# Review of a minibinder against Spt5

The binder covers a broad surface of transcription elongation factor Spt5 from Saccharolobus solfataricus: an exposed strand edge, the helix beside it, a neighboring hydrophobic patch, and charged segments farther along the chain. The starting design has 82 residues and pairs its sixth strand with that edge through backbone hydrogen bonds. All structures and effects described here come from computation, not experiment.

Target sequence: MEKPNMRNYYAIKVVGGQEINVALMLEERIKTNNIKGIYAIIVPPNLKGYVVLEAEGLHIVKPLIAGIRNARGLAQGLLPRDEILKIVSRKTVGPTVKPGDVVEVISGPFRGTQAQVIRVEEAKGEVVLNILESAFPLQVTVPLDQIKVSKR

Starting binder sequence: DSKYKLLLEGDLLGMPLKIYQSEDDPNKYTVILIDDDGNRYRMTAEADPESEENIWRGTLYDPDDPDNPMHIILPPDPDDLN

Structure prediction before any mutation:
Amino acid sequence: MEKPNMRNYYAIKVVGGQEINVALMLEERIKTNNIKGIYAIIVPPNLKGYVVLEAEGLHIVKPLIAGIRNARGLAQGLLPRDEILKIVSRKTVGPTVKPGDVVEVISGPFRGTQAQVIRVEEAKGEVVLNILESAFPLQVTVPLDQIKVSKR
Amino acid sequence: DSKYKLLLEGDLLGMPLKIYQSEDDPNKYTVILIDDDGNRYRMTAEADPESEENIWRGTLYDPDDPDNPMHIILPPDPDDLN
Repeated sequence: MEKPNMRNYYAIKVVGGQEINVALMLEERIKTNNIKGIYAIIVPPNLKGYVVLEAEGLHIVKPLIAGIRNARGLAQGLLPRDEILKIVSRKTVGPTVKPGDVVEVISGPFRGTQAQVIRVEEAKGEVVLNILESAFPLQVTVPLDQIKVSKR
Repeated sequence: DSKYKLLLEGDLLGMPLKIYQSEDDPNKYTVILIDDDGNRYRMTAEADPESEENIWRGTLYDPDDPDNPMHIILPPDPDDLN
């Protein structure tokens, strides 16, 4: 059977205030029974009474949640993925840049200068820049939110 | 001068996910999500100190709304167990 790795989102109705406890019980059941096809258990912010499963399909989710204390069943309809993503995606640390890009420093001590990206320190949210307006080689490391991509 | 190592690559909510662990504080993590347009979203995270091998549990904080974190459990893929 050739199936792509399906990612569907199922909302489990739970007793309010028990969301984390239900998530931990689901994890234990997945671990104990070596269940495949569950990719994440998510307790979404600002959505009381629900736990979200990212899973291959309903045939895995229904038996998984059966008999879980404080789980009240599946919600009708899928939780809108866009609502969960809005919490994550409404924050960017800065523009997407790559080595070689020309950027302008928009705050900090080098504000107003042009620079070329040498590398991105992704885990730190920083970028190493070569300052193009310097009479000598000058590398600085600045937060990504202190730059913007220069126009072409 | 903190250093981070890449601990995990995967997917969350259909977006590529990278988790980096701080070398200075092994309970601190940076989570990077990359959307379809290539925008990068960086969140800080703290691991559950009770985390076992092959299961990652974390709390992701939105800096603008830190009182409403997202709690995530990434169960292991049974085919990837060693």

Each variant is compared with the reference, the best design up to that point. Substitutions are always in the binder.

1. Asp11Asn and Ile73Phe are made in the starting design. Asp11 only grazes target Arg7 and Glu54, while Ile73, on the sixth strand, pairs with target Ile41 and lies against Ala23, Leu24 and Glu27 of the helix. Predicted affinity is probably lower, and neither substitution is kept. The variant cannot be placed reliably on the target, so no contacts are available to explain the result.

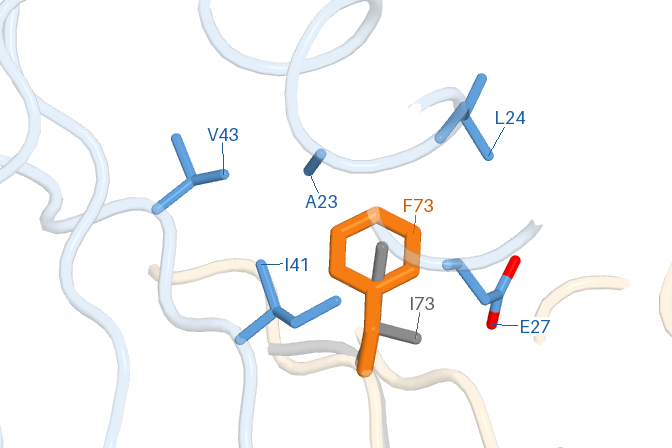
Ile73Phe beside target Ala23, Leu24, Glu27 and Ile41, with the old side chain gray, the new one orange and target residues blue. Throughout, dashed lines are the polar contacts of just the one model drawn; the text goes by what most predictions agree on, which may be fewer bonds.

2. Ser22Asp alters a second-strand residue with no consistent target contact, and Pro75Phe a sixth-strand residue touching target Ile30. The variant is predicted to bind better and becomes the reference. Asp22 finds no lasting partner, but Phe75 meets target Glu27, Ile30, Ile38, Tyr39 and Ile41 and forms a backbone hydrogen bond with Tyr39. Replacing proline frees a backbone NH, so longer strand pairing and a buried ring are plausible reasons, although the substitutions are not tested separately.

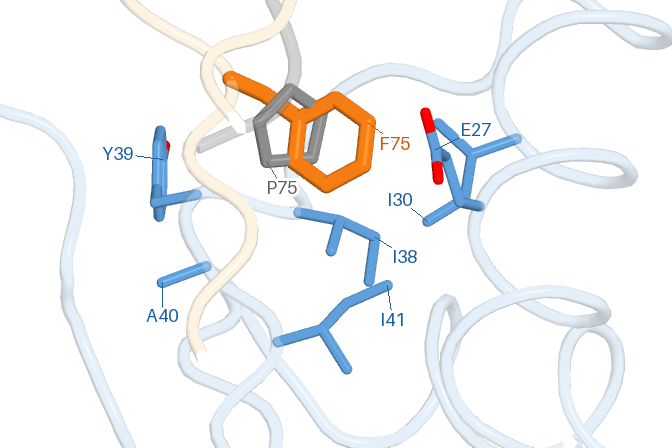
Pro75Phe with target Glu27, Ile30, Ile38, Tyr39 and Ile41.

3. Met43Tyr comes with Pro69Glu. Met43, on the fourth strand, rests on target Val88, and the loop residue Pro69 brushes target Val43 and Pro45. The pair is expected to enhance affinity, and both are carried forward. Tyr43 hydrogen-bonds to the backbone of target Val88 and leans on Arg90, while Glu69 remains peripheral. Tyrosine offers a hydroxyl that methionine lacks, which may help, but the share of each substitution is unknown.

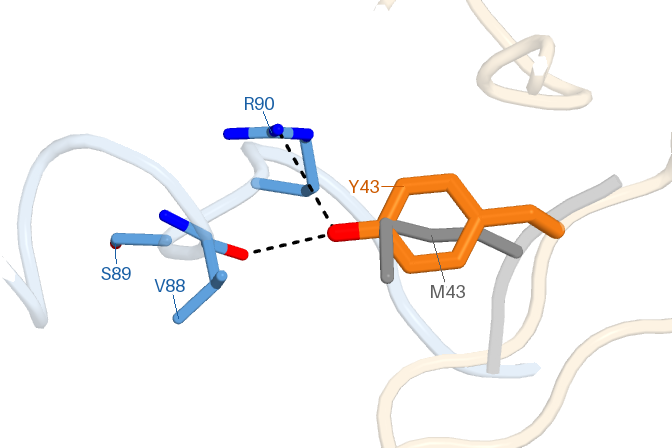
Met43Tyr with target Val88, Ser89 and Arg90.

4. Glu69Pro restores proline at the rim of the interface, and Ile73Lys puts a charge where isoleucine contacts target Ala23, Glu27 and Ile41. This variant is predicted to bind worse and is set aside. Lys73 keeps the strand pairing and adds a salt bridge to target Glu27, but binder Pro78 loses its hold on target Gly37. The salt bridge may not repay the cost of placing lysine in a partly hydrophobic site, and losing Glu69 could also matter.

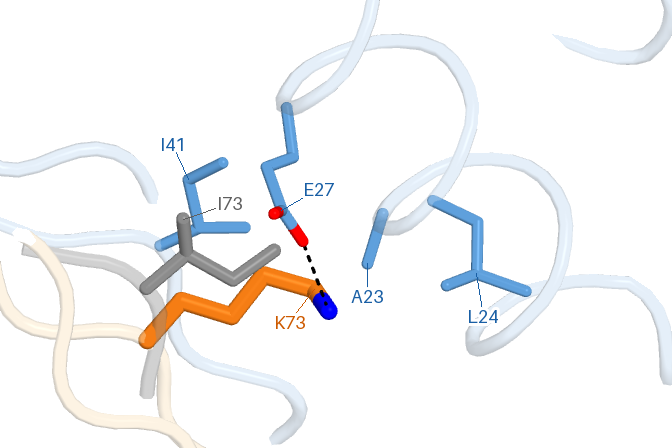
Ile73Lys with target Ala23, Leu24, Glu27 and Ile41.

5. Lys3Glu reverses the charge of a loop residue that has no regular partner on the target. Predicted affinity is about the same, and the reference stands. Glu3 forms a salt bridge with target Lys124 but also sits near Glu121, so attraction and repulsion may cancel.

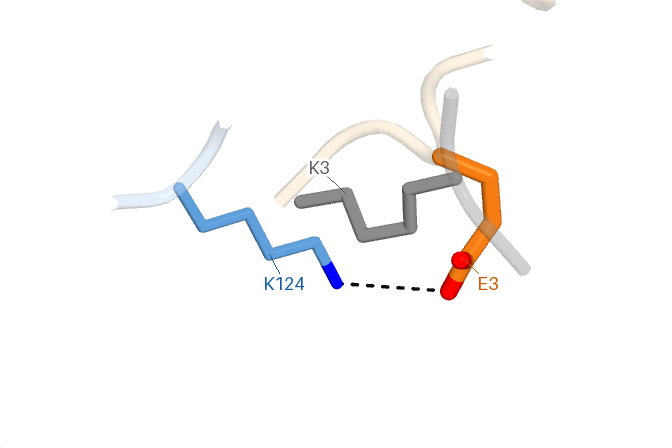
Lys3Glu with target Lys124, the old binder overlaid on the new pose.

6. Met70Phe and Ile73Phe add rings to the sixth strand. Met70 touches target Ile42 and Pro45, and Ile73 touches target Ala23, Glu27 and Ile41. The combination is predicted to be severely damaging and is dropped. Phe70 contacts target Pro44, Pro45 and Val88, and Phe73 adds target Leu24. Meanwhile binder Leu13 leaves target Val88, and binder Pro78 loses its bond to target Gly37, suggesting that the extra bulk disturbs packing on both sides.

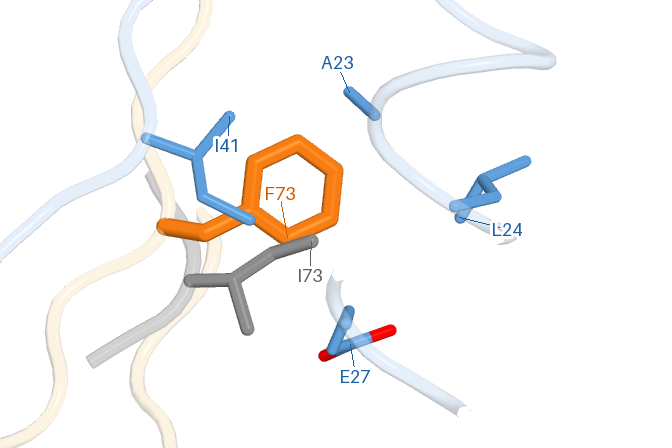
Ile73Phe with target Ala23, Leu24, Glu27 and Ile41.

7. His71Tyr is paired with Ile73Phe. His71 lies against target Ile20 and pairs with the backbone of Val43, just along the strand from the Ile73 site. Predicted affinity is slightly lower, so the reference is retained. Both new residues keep their backbone bonds, but Tyr71 no longer packs against target Val43, and binder Leu12 loses target Ile42. Adjacent large rings may fit a little less well here.

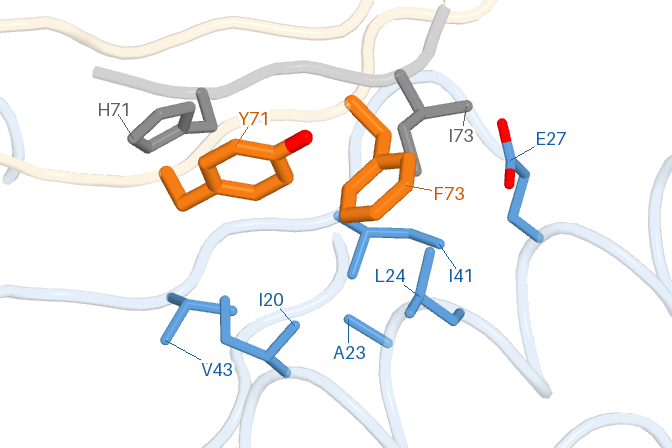
His71Tyr and Ile73Phe with target Ile20, Ala23, Leu24, Glu27, Ile41 and Val43.

8. Asp11Ser shortens a first-strand residue that, in this reference, touches target Arg7 and shares a backbone hydrogen bond with it. The substitution is predicted to be harmless, without a gain, and is not adopted. Ser11 still hydrogen-bonds to that arginine, so a small polar side chain seems sufficient.

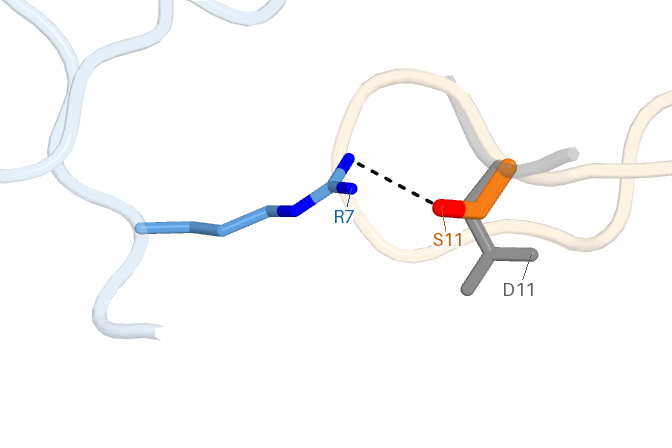
Asp11Ser with target Arg7, the old binder overlaid on the new pose.

9. Leu12Asn and Pro78Phe are made together. Leu12, on the first strand, contacts target Ile42. Pro78, in the closing loop, sits on target Gly37 and Tyr39 and has a backbone bond to the glycine. The pair is expected to reduce affinity and is discarded. Asn12 hydrogen-bonds to the backbone of target Tyr39 in place of the hydrophobic contact, and Phe78 has no stable partner. Either loss could account for the decline.

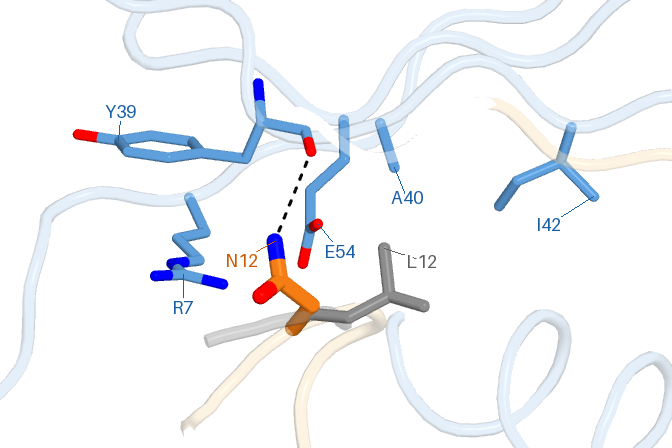
Leu12Asn with target Arg7, Tyr39, Ala40, Ile42 and Glu54.

10. Asn68Ile changes a loop residue resting on target Pro45, and Ile73Phe enlarges the residue between the target's helix and edge strand. The variant is predicted to bind worse, leaving the reference in place. Ile68 gains no new partner. Phe73 again reaches target Leu24, while neighboring binder Ile72 loses target Ile42. The ring may shift the paired strand, though an effect of Ile68 cannot be excluded.

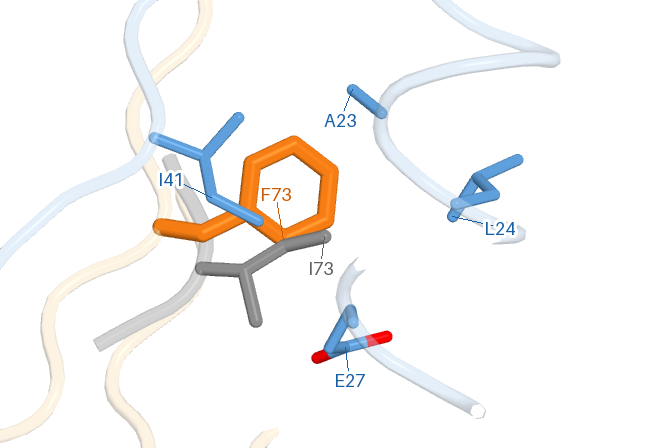
Ile73Phe among target Ala23, Leu24, Glu27 and Ile41.

11. Ile55Tyr and Arg57Ser both face the target's helix. The loop residue Ile55 touches target Lys31, and Arg57, on the fifth strand, forms a salt bridge with target Glu27 while lying near the like charge of Lys31. Together they are predicted to be harmful, and neither is kept. Tyr55 gains a hydrogen bond to that lysine, but Ser57 scarcely reaches the glutamate. The lost salt bridge may outweigh the new bond.

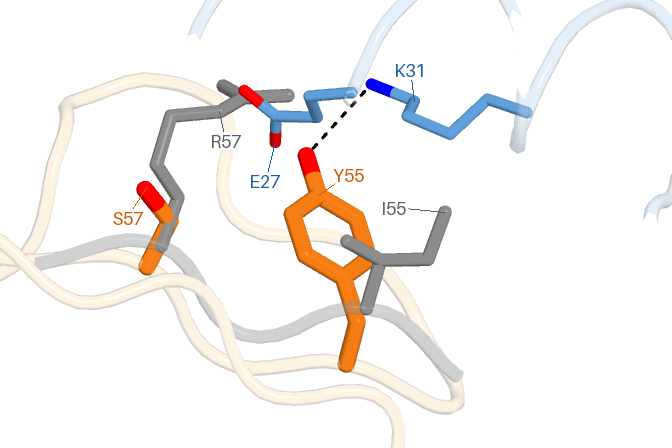
Ile55Tyr and Arg57Ser with target Glu27 and Lys31, the old binder overlaid on the new pose.

12. Asp1Met replaces a terminal residue with no persistent contact in the reference, and His71Tyr replaces the histidine on target Ile20 and Val43. The pair is predicted to be tolerated, with affinity about level, and the reference does not change. Met1 only skims target Lys124 and Glu126. Tyr71 preserves the histidine's contacts and adds target Leu24. This hints that the slight loss in variant 7 owes more to Phe73, or to the rings together, than to tyrosine alone.

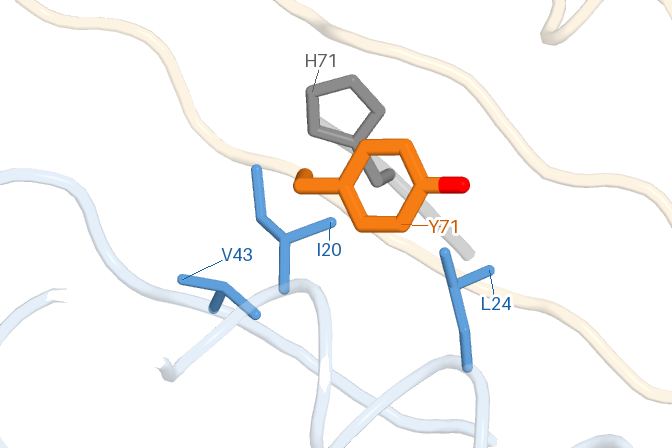
His71Tyr with target Ile20, Leu24 and Val43.

13. Pro78Met and Leu81Asp alter the binder's tail, where Pro78 holds target Gly37 and Tyr39 and Leu81 covers target Ile30 and Asn34. Predicted affinity is lower, and both are dropped. Met78 and Asp81 make only glancing contacts around target Lys36, and the backbone bond to Gly37 disappears. A flexible residue in place of proline and a charge in place of leucine probably loosen the tail.

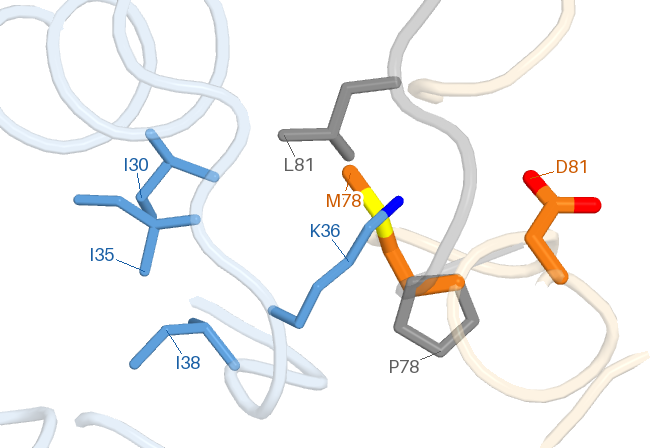
Pro78Met and Leu81Asp with target Ile30, Ile35, Lys36 and Ile38, the old binder overlaid on the new pose.

14. Ile73Tyr changes the residue against target Ala23, Glu27 and Ile41, and Pro78Tyr the one against target Gly37 and Tyr39. The variant is predicted to bind far worse and is not retained. Tyr73 adds target Leu24, while Tyr78 hydrogen-bonds to target Arg7 and gives up Gly37. Crowding at the helix and a displaced tail may compound each other, but the contacts alone do not explain the size of the drop.

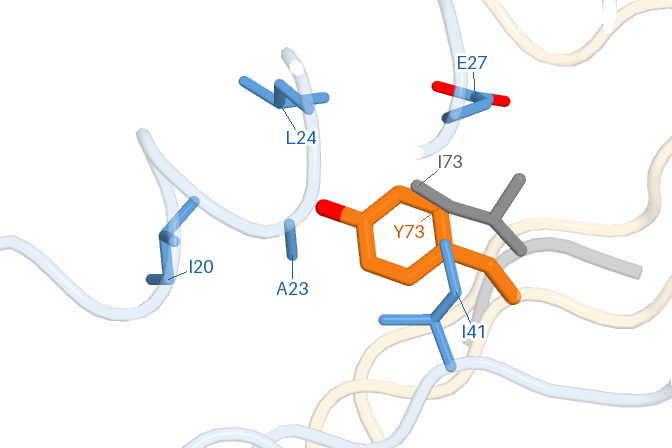
Ile73Tyr with target Ile20, Ala23, Leu24, Glu27 and Ile41.

15. Glu69Pro, at the rim near target Pro45, accompanies Phe75His, where phenylalanine contacts target Ile30, Ile38, Tyr39 and Ile41. These substitutions are expected to reduce affinity, so the reference holds. His75 keeps the backbone pairing and hydrogen-bonds to target Glu27, but loses Ile38 and Ile41. Binder Arg57 also loses its salt bridge to that glutamate. A smaller, polar ring likely suits the hydrophobic site less well, although Glu69Pro may contribute, as in variant 4.

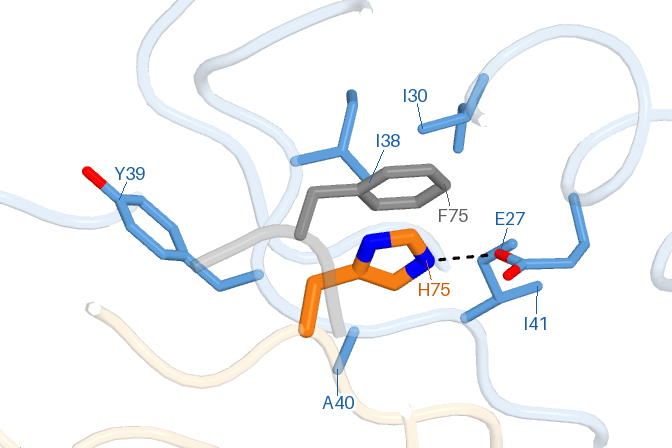
Phe75His with target Glu27, Ile30, Ile38, Tyr39 and Ile41.

16. Met70Leu alone changes the sixth-strand residue lying on target Ile42 and Pro45. It is predicted to be advantageous, and the variant becomes the reference. Leu70 sits between target Pro45 and Val88, and binder Leu13 gains target Leu85 while keeping Val88. Compact, branched leucine plausibly fills this space with less flexibility than methionine and less crowding than phenylalanine.

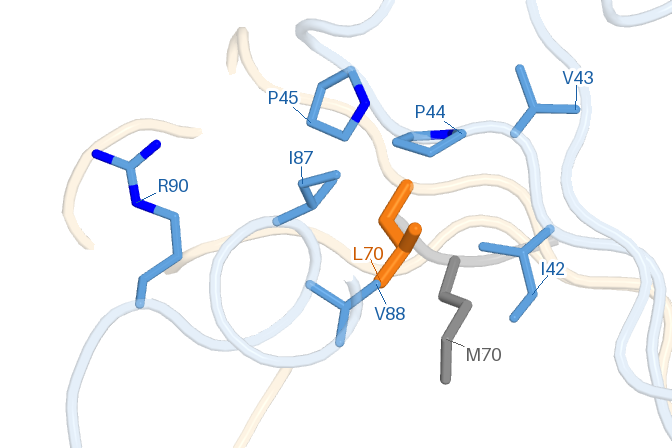
Met70Leu with target Ile42, Pro45, Ile87 and Val88.

17. Arg57Ser replaces the salt-bridge partner of target Glu27, and Pro78Phe the proline on target Gly37 and Tyr39. Predicted affinity is lower than for the new reference, and neither is adopted. Ser57 makes little contact with the glutamate, and Phe78 lies against target Arg7 and Tyr39 without the bond to Gly37. Both losses echo earlier variants, and either may be responsible.

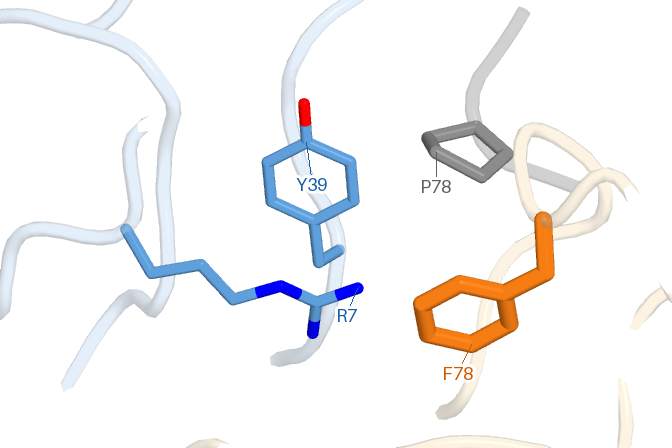
Pro78Phe with target Arg7 and Tyr39, the old binder overlaid on the new pose.

The best design overall is variant 16, carrying Ser22Asp, Met43Tyr, Pro69Glu, Met70Leu and Pro75Phe. It is predicted to bind far better than the start, with moderate confidence in the modelled interface.

Final binder sequence: DSKYKLLLEGDLLGMPLKIYQDEDDPNKYTVILIDDDGNRYRYTAEADPESEENIWRGTLYDPDDPDNELHIILFPDPDDLN

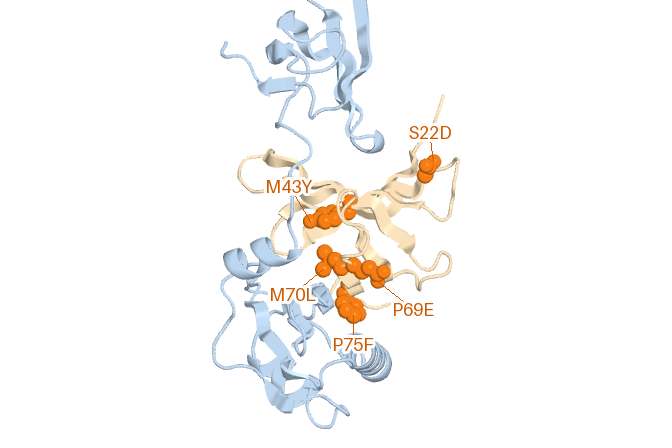
The final complex, with the target pale blue, the binder pale orange and side chains that differ from the start as orange spheres.

For this target, the predictions favor a binder strand whose positions 71, 73 and 75 pair with the backbone of target Val43, Ile41 and Tyr39. They favor a large hydrophobic ring at binder position 75 and compact aliphatic side chains at 70 and 73, while 71 appears to accept histidine or tyrosine. Beyond the strand, binder Pro78 and Leu81 hold the tail against target Gly37 and Ile30.

The rest of the modelled interface rests on hydrophobic binder residues Leu12, Leu13 and Met15 over target Ile42, Ile84, Leu85 and Val88, with binder Tyr43 bonding to the backbone of that valine. Salt bridges surround this core, including binder Arg57 to target Glu27, binder Asp62 to target Arg90, and binder Lys18 and Arg40 to target Glu122.

The predictions argue against aromatic residues or lysine at binder position 73, phenylalanine at 70, polar replacements at 12, 75 or 81, and removal of Arg57 or Pro78. Reverting Glu69 to proline also accompanies predicted losses, despite its sparse contacts. These cautions all come from paired substitutions and are firmest at 73 and 78, where the pattern recurs with different partners.